# Reading the interface of an RsfS minibinder

The target is the ribosomal silencing factor RsfS from Gammaproteobacteria: MDHQQLKAFVIEKVEDLKGRDIIDLDVAEKSSVTETMLICSGNSKRHVISIAENVVVEAKQAGTAPLSIEGRETGDWVLVDLGDVVLHVMQDEARDFYQLEKLWG

The starting design is an 85-residue minibinder: SEELEELIERAGEFLVNAFERSGGDSSEMRVMLYAGRLALRLIFKLIRRAPPEEVEFYVEMAEELLEKYRAIQRILSEVEALEAQ

Modelled complex:
Amino acid sequence: MDHQQLKAFVIEKVEDLKGRDIIDLDVAEKSSVTETMLICSGNSKRHVISIAENVVVEAKQAGTAPLSIEGRETGDWVLVDLGDVVLHVMQDEARDFYQLEKLWG
Amino acid sequence: SEELEELIERAGEFLVNAFERSGGDSSEMRVMLYAGRLALRLIFKLIRRAPPEEVEFYVEMAEELLEKYRAIQRILSEVEALEAQ
Repeated sequence: MDHQQLKAFVIEKVEDLKGRDIIDLDVAEKSSVTETMLICSGNSKRHVISIAENVVVEAKQAGTAPLSIEGRETGDWVLVDLGDVVLHVMQDEARDFYQLEKLWG
Repeated sequence: SEELEELIERAGEFLVNAFERSGGDSSEMRVMLYAGRLALRLIFKLIRRAPPEEVEFYVEMAEELLEKYRAIQRILSEVEALEAQ
């Protein structure tokens, strides 16, 4: 899967489980480095974990196994590293606090 | 560039704020440290493309960021050792 296919794939899987407020940040756009951060919201710890786990399962089946998954124990913020694409699934409180958009945007 | 300098500064602020929010919880520290490592990865990719005369300046800034990262990582290691008891 190329970069844009991987980005579209992850967005689709987030949408399939009703992830909210999906944004993408192409951190490479200004510097010729190709990386995408995807951020979305879940309604509860259980929902956040479900969105992230679905992406993990589907990516493995598509032959793009994650490099790492962090935070599945708490469900406030789960990070799925797919290499060129990194997905952050967050509850609203954690998302508002960390404001990752400012770090990569 | 100003963008690279700003990214390094924001990554440092992120690490401090995220560590304070974690309250010493190992699961939260693992997530924030992983995110910090990804930011460091991007920063070094960008330094590689910086004008040669600016590289040393950015490396010095990034070393300060790495020190913050390592300090938090040591705390996580201590917490995980206690949890294993």

Two binder helices form the starting interface. Helix 1 lies against the target's F97, Y98, L100, K102 and L103. Helix 2 crosses a greasy patch made of the target's W77, L79, V86 and W104, bordered by its acidic E35, E70, E73 and D81.

All structures and binding effects here come from computation, and none from experiment. Mutations are always in the binder, and each mutant is built from and compared with the best design so far.

## 1. E3→L + N17→S + L42→K

Binder E3 forms a salt bridge with target K30, N17 grazes target F97, and L42 rests on target V27 and W104. What happens when all three change?

Prediction: This mutant is predicted to bind better, and all three mutations carry forward. S17 settles against F97 and K42 stays on W104, while L3 has no lasting contact. Binder R10 loosens from target L103, and K45 loses its salt bridge to target E35. Lysine may suit a greasy spot near acidic residues, but the contacts do not clearly explain the gain.

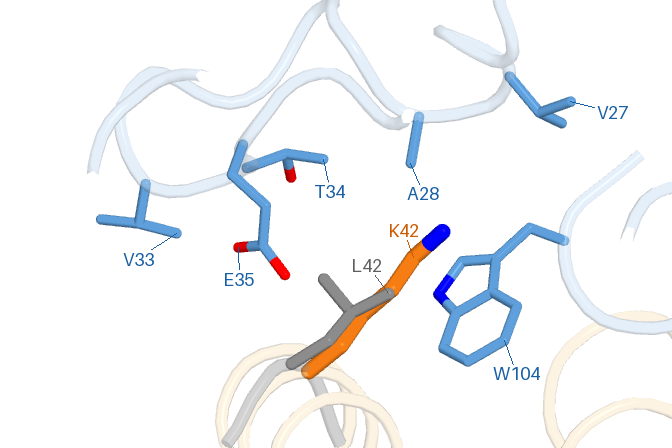
L42→K near target V27, E35 and W104, with the old side chain gray, the new one orange and target residues blue. Dashes in these pictures mark polar contacts in a single prediction; the discussion ignores those that don't recur across predictions.

## 2. F14→Y + R21→N

Binder F14 nestles among target W77, Y98, L100 and L103, and R21 lies along target F97 and Y98. How do an added hydroxyl and a shorter side chain fare?

Prediction: Predicted binding is much weaker, with no reliable placement of the binder. Burying a hydroxyl may be costly, and asparagine may be too short to cover the two rings.

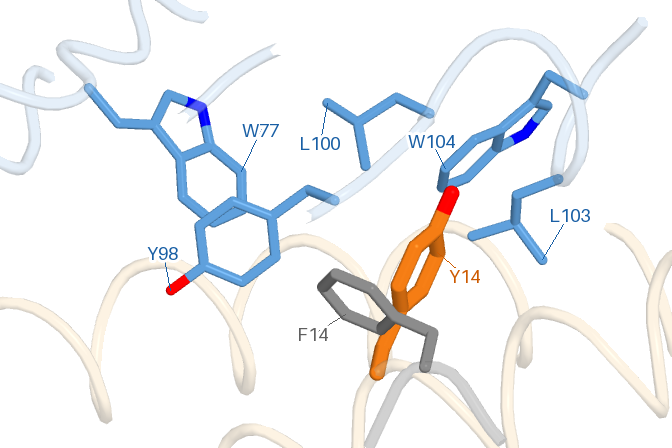
F14→Y among target W77, Y98, L100 and L103, with the mutant overlaid on the earlier design's pose.

## 3. R10→I + K42→E

Binder R10 brushes target K102 and L103, while K42 leans on target W104. What comes of replacing both positive charges?

Prediction: The mutant is predicted to bind far worse, and its position on the target is uncertain. E42 might be repelled by nearby target E35, though I10 could also contribute.

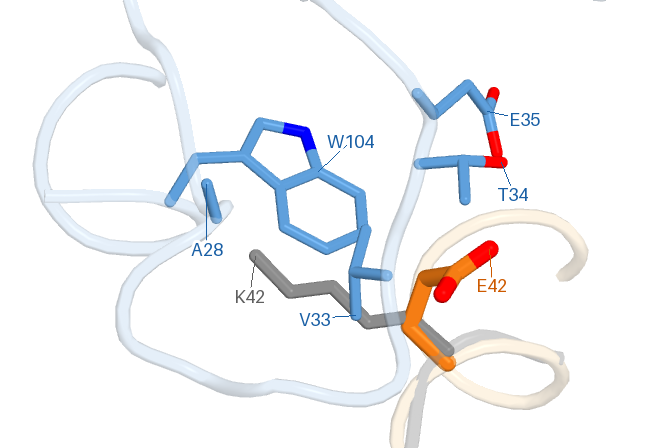
K42→E near target E35 and W104.

## 4. F14→L + K42→W + K45→I

Binder F14 fills its hydrophobic pocket, K42 touches target W104, and K45 hydrogen-bonds to the backbone of target V33. How does an entirely hydrophobic trio compare?

Prediction: Predicted binding falls sharply, leaving no trustworthy pose. Leucine may underfill the pocket, tryptophan may crowd its neighbors, and isoleucine's side chain cannot hydrogen-bond.

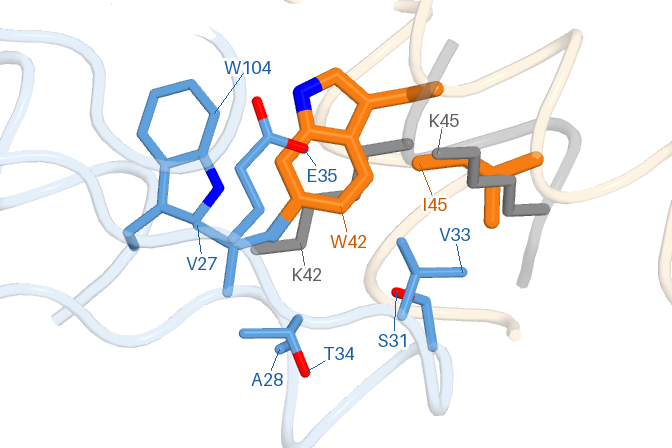
K42→W + K45→I near target V27, V33, E35 and W104.

## 5. R10→Y + F14→Y + A35→P

Binder R10 skims target K102 and L103, F14 occupies the adjoining pocket, and A35 sits against target W77. What do two tyrosines and a proline do here?

Prediction: Binding is predicted to be much weaker, and no dependable arrangement emerges. Proline probably disrupts helix 2, and Y14 may again bury a polar group.

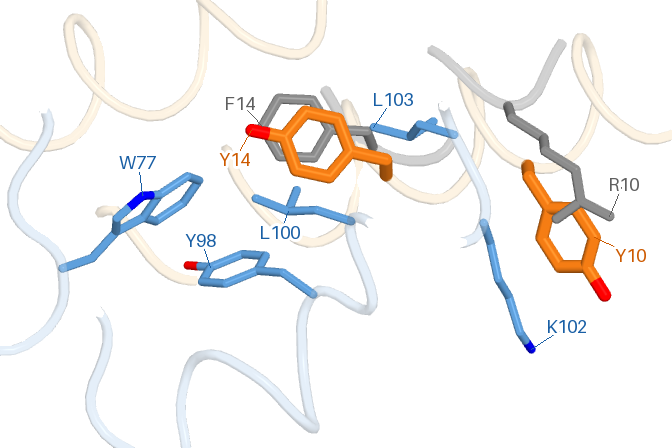
F14→Y + R10→Y beside target W77, Y98, K102 and L103.

## 6. M32→A + Y34→K

Binder M32 only grazes target W77. Y34 covers target S68, E70, L79 and D81, hydrogen-bonding to D81. What follows from trimming one and charging the other?

Prediction: This mutant is predicted to bind worse. Yet A32 contacts W77, and K34 gains a hydrogen bond to S68 and a salt bridge to D81 while still touching E70 and L79. These contacts look favorable and leave the loss unexplained.

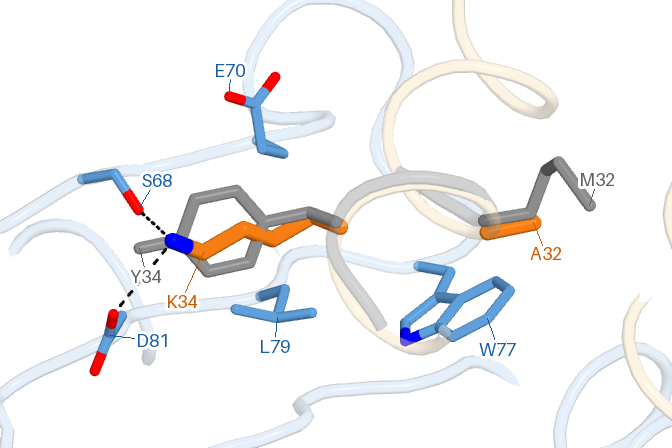
Y34→K + M32→A with target S68, E70, W77, L79 and D81.

## 7. R10→E + Y34→Q

Binder R10 lies loosely by target K102 and L103, and Y34 hydrogen-bonds to target D81. What is the effect of a charge reversal alongside an amide?

Prediction: Predicted binding is weaker. E10 meets K102, and Q34 hydrogen-bonds to target S68 but lets go of D81. Binder S17 also leaves target F97. These losses may outweigh new salt bridges from binder R30 to target E70 and binder K45 to target E35.

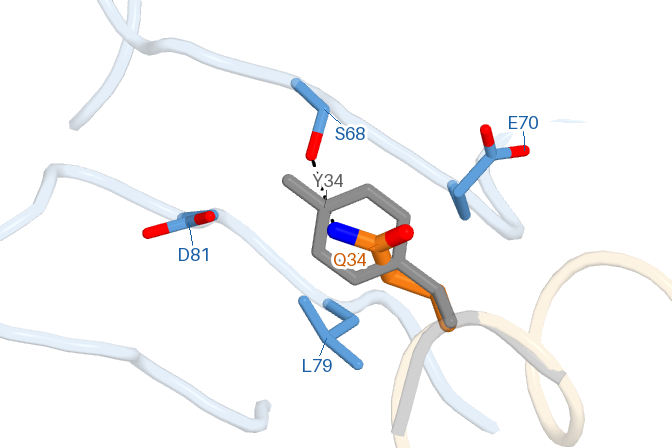
Y34→Q beside target S68, E70, L79 and D81.

## 8. R21→Q + K42→E

Binder R21 stretches over target F97 and Y98, and K42 rests against target W104. How does the design respond to glutamine and glutamate in their places?

Prediction: It is predicted to bind far worse, with no well-defined pose. Two mutants containing E42 have now behaved this way, which suggests charge repulsion without isolating it.

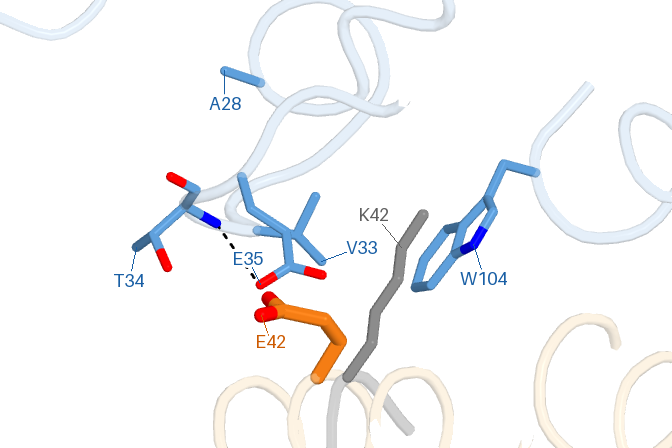
K42→E with target V33, T34, E35 and W104.

## 9. Y34→K + A39→I

Binder Y34 spans target S68, E70, L79 and D81, while A39 touches target W104. What happens when lysine at 34 is paired with a larger side chain at 39?

Prediction: Predicted binding is stronger, and both mutations join the best design so far. K34 again bonds to S68 and D81, and I39 reaches target L103. Binder R30 and K45 gain salt bridges to target E70 and E35, respectively. Since K34 also appeared in mutant 6, the difference probably lies in adding I39, keeping M32, or both.

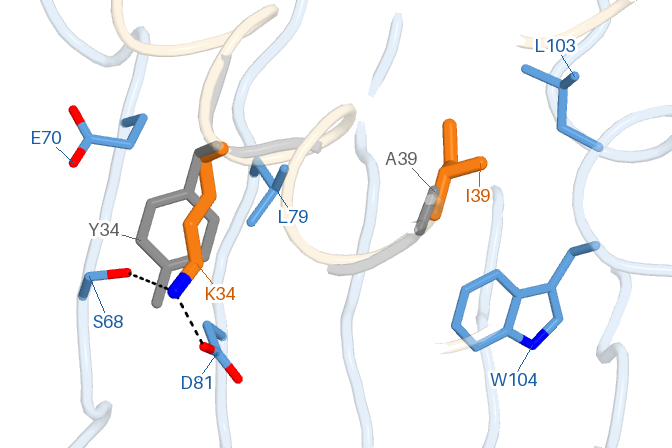
Y34→K + A39→I with target S68, D81, L103 and W104.

## 10. S27→E + M32→A

Binder S27 has only light contact with target E73 and T74, as does M32 with target W77. How do lengthening one and shortening the other play out?

Prediction: The mutant is predicted to bind worse. A32 meets W77, and E27 hydrogen-bonds to the backbone of target R72, E73 and T74. However, E27 brings negative charge close to E73, and binder R30 loses its bridge to target E70. Those changes, or the loss of methionine, may offset the new bonds.

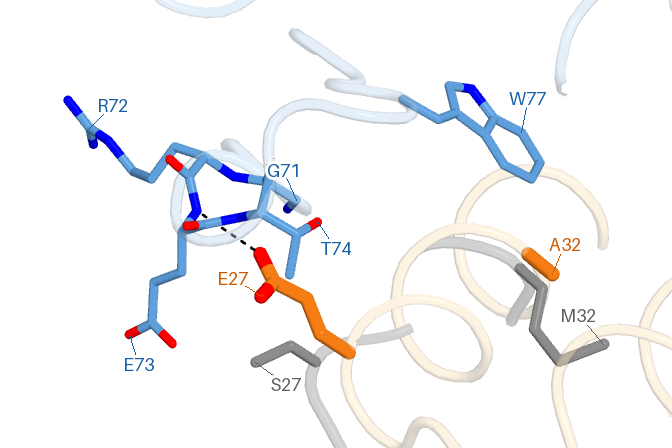
S27→E + M32→A near target R72, E73, T74 and W77.

## 11. F14→L + I39→V

Binder F14 touches target W77, Y98, L100 and L103, and I39 also presses on L103. What do two smaller hydrophobic residues do?

Prediction: Predicted binding is far weaker. L14 no longer reaches W77, and V39 merely brushes target M37 and L103. Looser packing in the hydrophobic center is the likely cause, despite new polar contacts from binder K42.

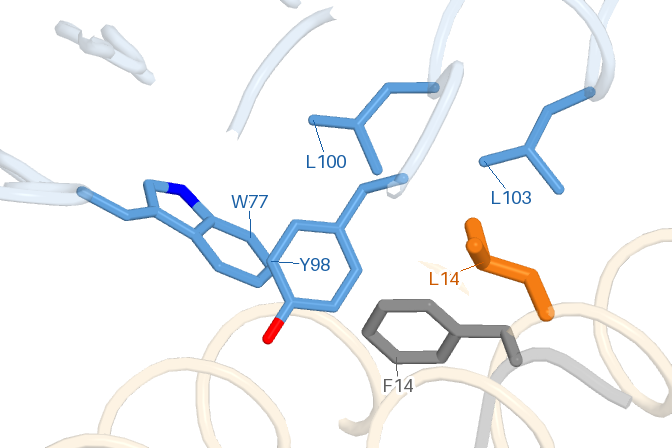
F14→L among target W77, Y98, L100 and L103.

## 12. V31→L + A35→M

Binder V31 contacts target E70 and W77, and A35 also lies against W77. What do two larger hydrophobic residues do?

Prediction: Predicted binding is essentially unchanged, so neither mutation is kept. L31 adds target L79 to its contacts, and M35 adds target M37 and H88. There seems to be room here, but filling it brings no clear benefit.

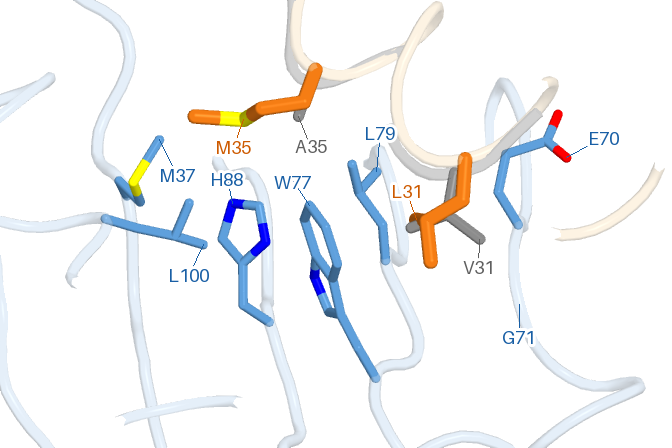
A35→M + V31→L near target M37, W77, L79 and H88.

## 13. L7→F + S17→K + S27→E

Binder L7 rests on target L103, S17 on target F97, and S27 lightly on target E73 and T74. What results from enlarging all three?

Prediction: This mutant is predicted to bind worse. F7 extends to target W104, K17 hydrogen-bonds to the F97 backbone, and E27 touches T74. Meanwhile, binder F14 loses contact with L103, so the added bulk may disturb the existing fit.

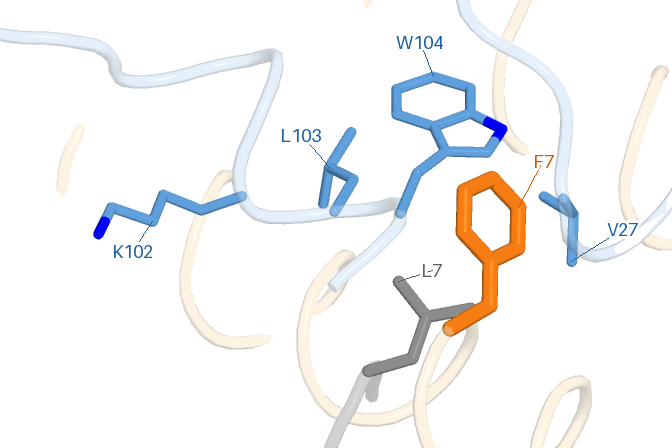
L7→F near target L103 and W104.

## 14. L7→F + R10→F + S27→E

Binder L7 contacts target L103, R10 lies along target K102, and S27 skirts target E73 and T74. How do two aromatic rings and an acid fare?

Prediction: Predicted binding drops steeply. F7 touches L103 and target W104, while F10 trades K102 for L103. E27 again bonds to the target's loop backbone close to the negative E73. Crowding around L103 and charge repulsion are both plausible causes.

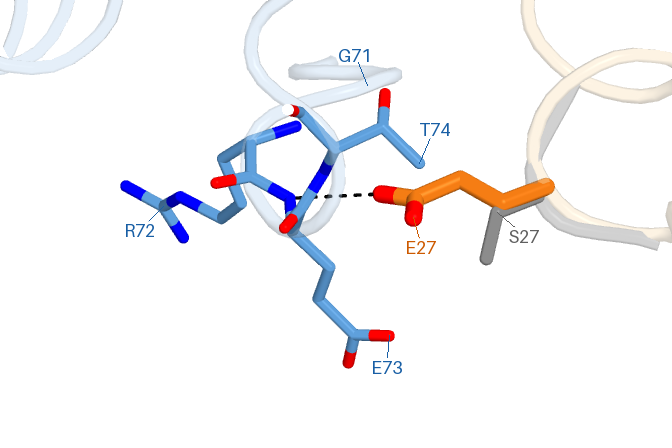
S27→E beside target G71, R72, E73 and T74.

## 15. A18→R + R41→Q

Binder A18 sits against target Y98, and R41 forms a salt bridge with target E35. What happens when one position gains an arginine and the other gives one up?

Prediction: The design is predicted to bind much worse and cannot be placed with confidence. Arginine may not fit where alanine did, and glutamine cannot supply the salt bridge.

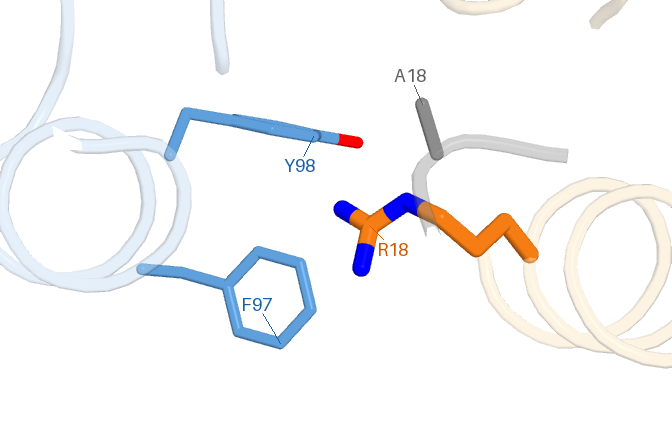
A18→R near target F97 and Y98, with the mutant overlaid on the earlier design's pose.

## 16. R21→M + S27→G

Binder R21 covers target F97 and Y98, while S27 grazes target E73 and T74. How do methionine and glycine compare?

Prediction: Predicted binding weakens. M21 keeps both aromatic contacts, and G27 has no consistent partner. Arginine's charge may help over the rings, or glycine may loosen helix 2; the contacts do not settle it.

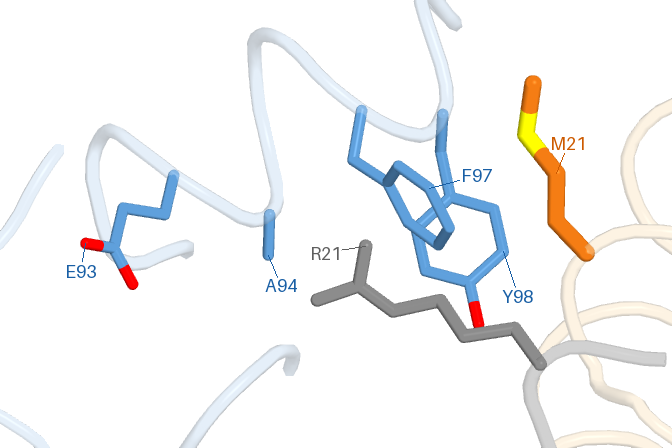
R21→M near target F97 and Y98.

## 17. E6→R + R10→F + K42→M

Binder E6 has no regular target contact, and R10 touches target K102. K42 now lies on target V27 and W104, hydrogen-bonding to the W104 backbone. What follows from changing these three charged residues?

Prediction: The mutant is predicted to bind far worse. R6 finds no steady partner, and M42 keeps the packing but loses the hydrogen bond. F10 moves onto target L103 as binder F14 loses it. Either that rearrangement or the missing bond could be responsible.

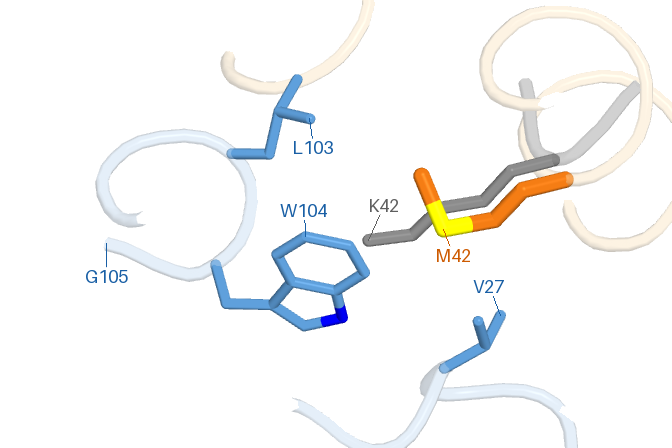
K42→M near target V27, W104 and G105.

## 18. A11→Y + K34→R + K42→Q

Binder A11 brushes target L103, K34 bonds to target S68 and D81, and K42 bonds to the backbone of target W104. What do tyrosine, arginine and glutamine make of these sites?

Prediction: Predicted binding is weaker. Y11 still only brushes L103, and R34 keeps S68 but loses D81. Q42 hydrogen-bonds to target E35 in place of the W104 backbone. The lysines may fit their partners more closely, though neither change is tested alone.

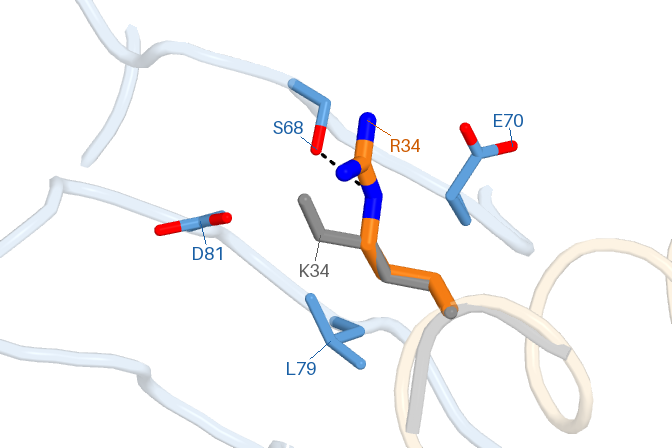
K34→R beside target S68, E70, L79 and D81.

## What this target wants from a binder

The best design overall is mutant 9, which carries E3→L + N17→S + Y34→K + A39→I + L42→K. It is predicted to bind better than the start, with a confidently modelled interface.

Its sequence is: SELLEELIERAGEFLVSAFERSGGDSSEMRVMLKAGRLILRKIFKLIRRAPPEEVEFYVEMAEELLEKYRAIQRILSEVEALEAQ

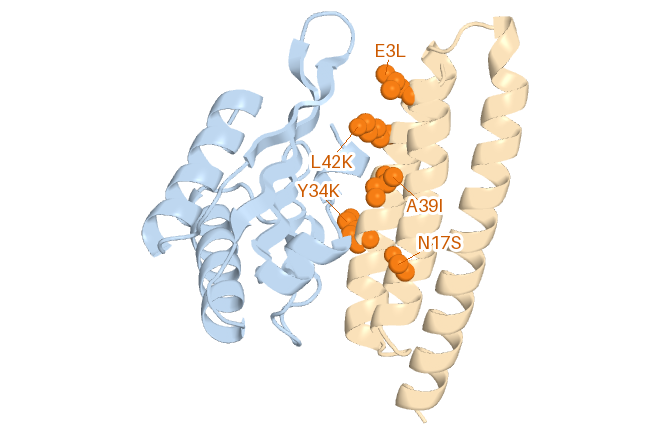
The final complex, with the target pale blue, the binder pale orange and side chains that differ from the start as orange spheres.

Every mutant combines changes, so the lessons for single positions are inferences. The predictions favor a snug hydrophobic center, with binder F14 among target W77, Y98, L100 and L103, and binder L7 and I39 against L103. Small S17 and A18 and a long R21 line target F97 and Y98. Binder V31 and A35 cover target W77, where larger residues are tolerated without gain, and L38 meets target V86.

Around that center, the predictions favor long, positive side chains. Binder R30 pairs with target E70 and E73, K34 with target D81, and R41 and K45 with target E35. Binder K42 both lies against target W104 and bonds to its backbone.

The predictions disfavor mutants that replace F14, R10, R21 or K42, trim M32, enlarge L7 or A18, put proline in helix 2, or add acids at 27 or 42, near the target's own. Extra contacts alone are a poor guide: the designs with the best predicted binding keep the center filled and the surrounding charges complementary.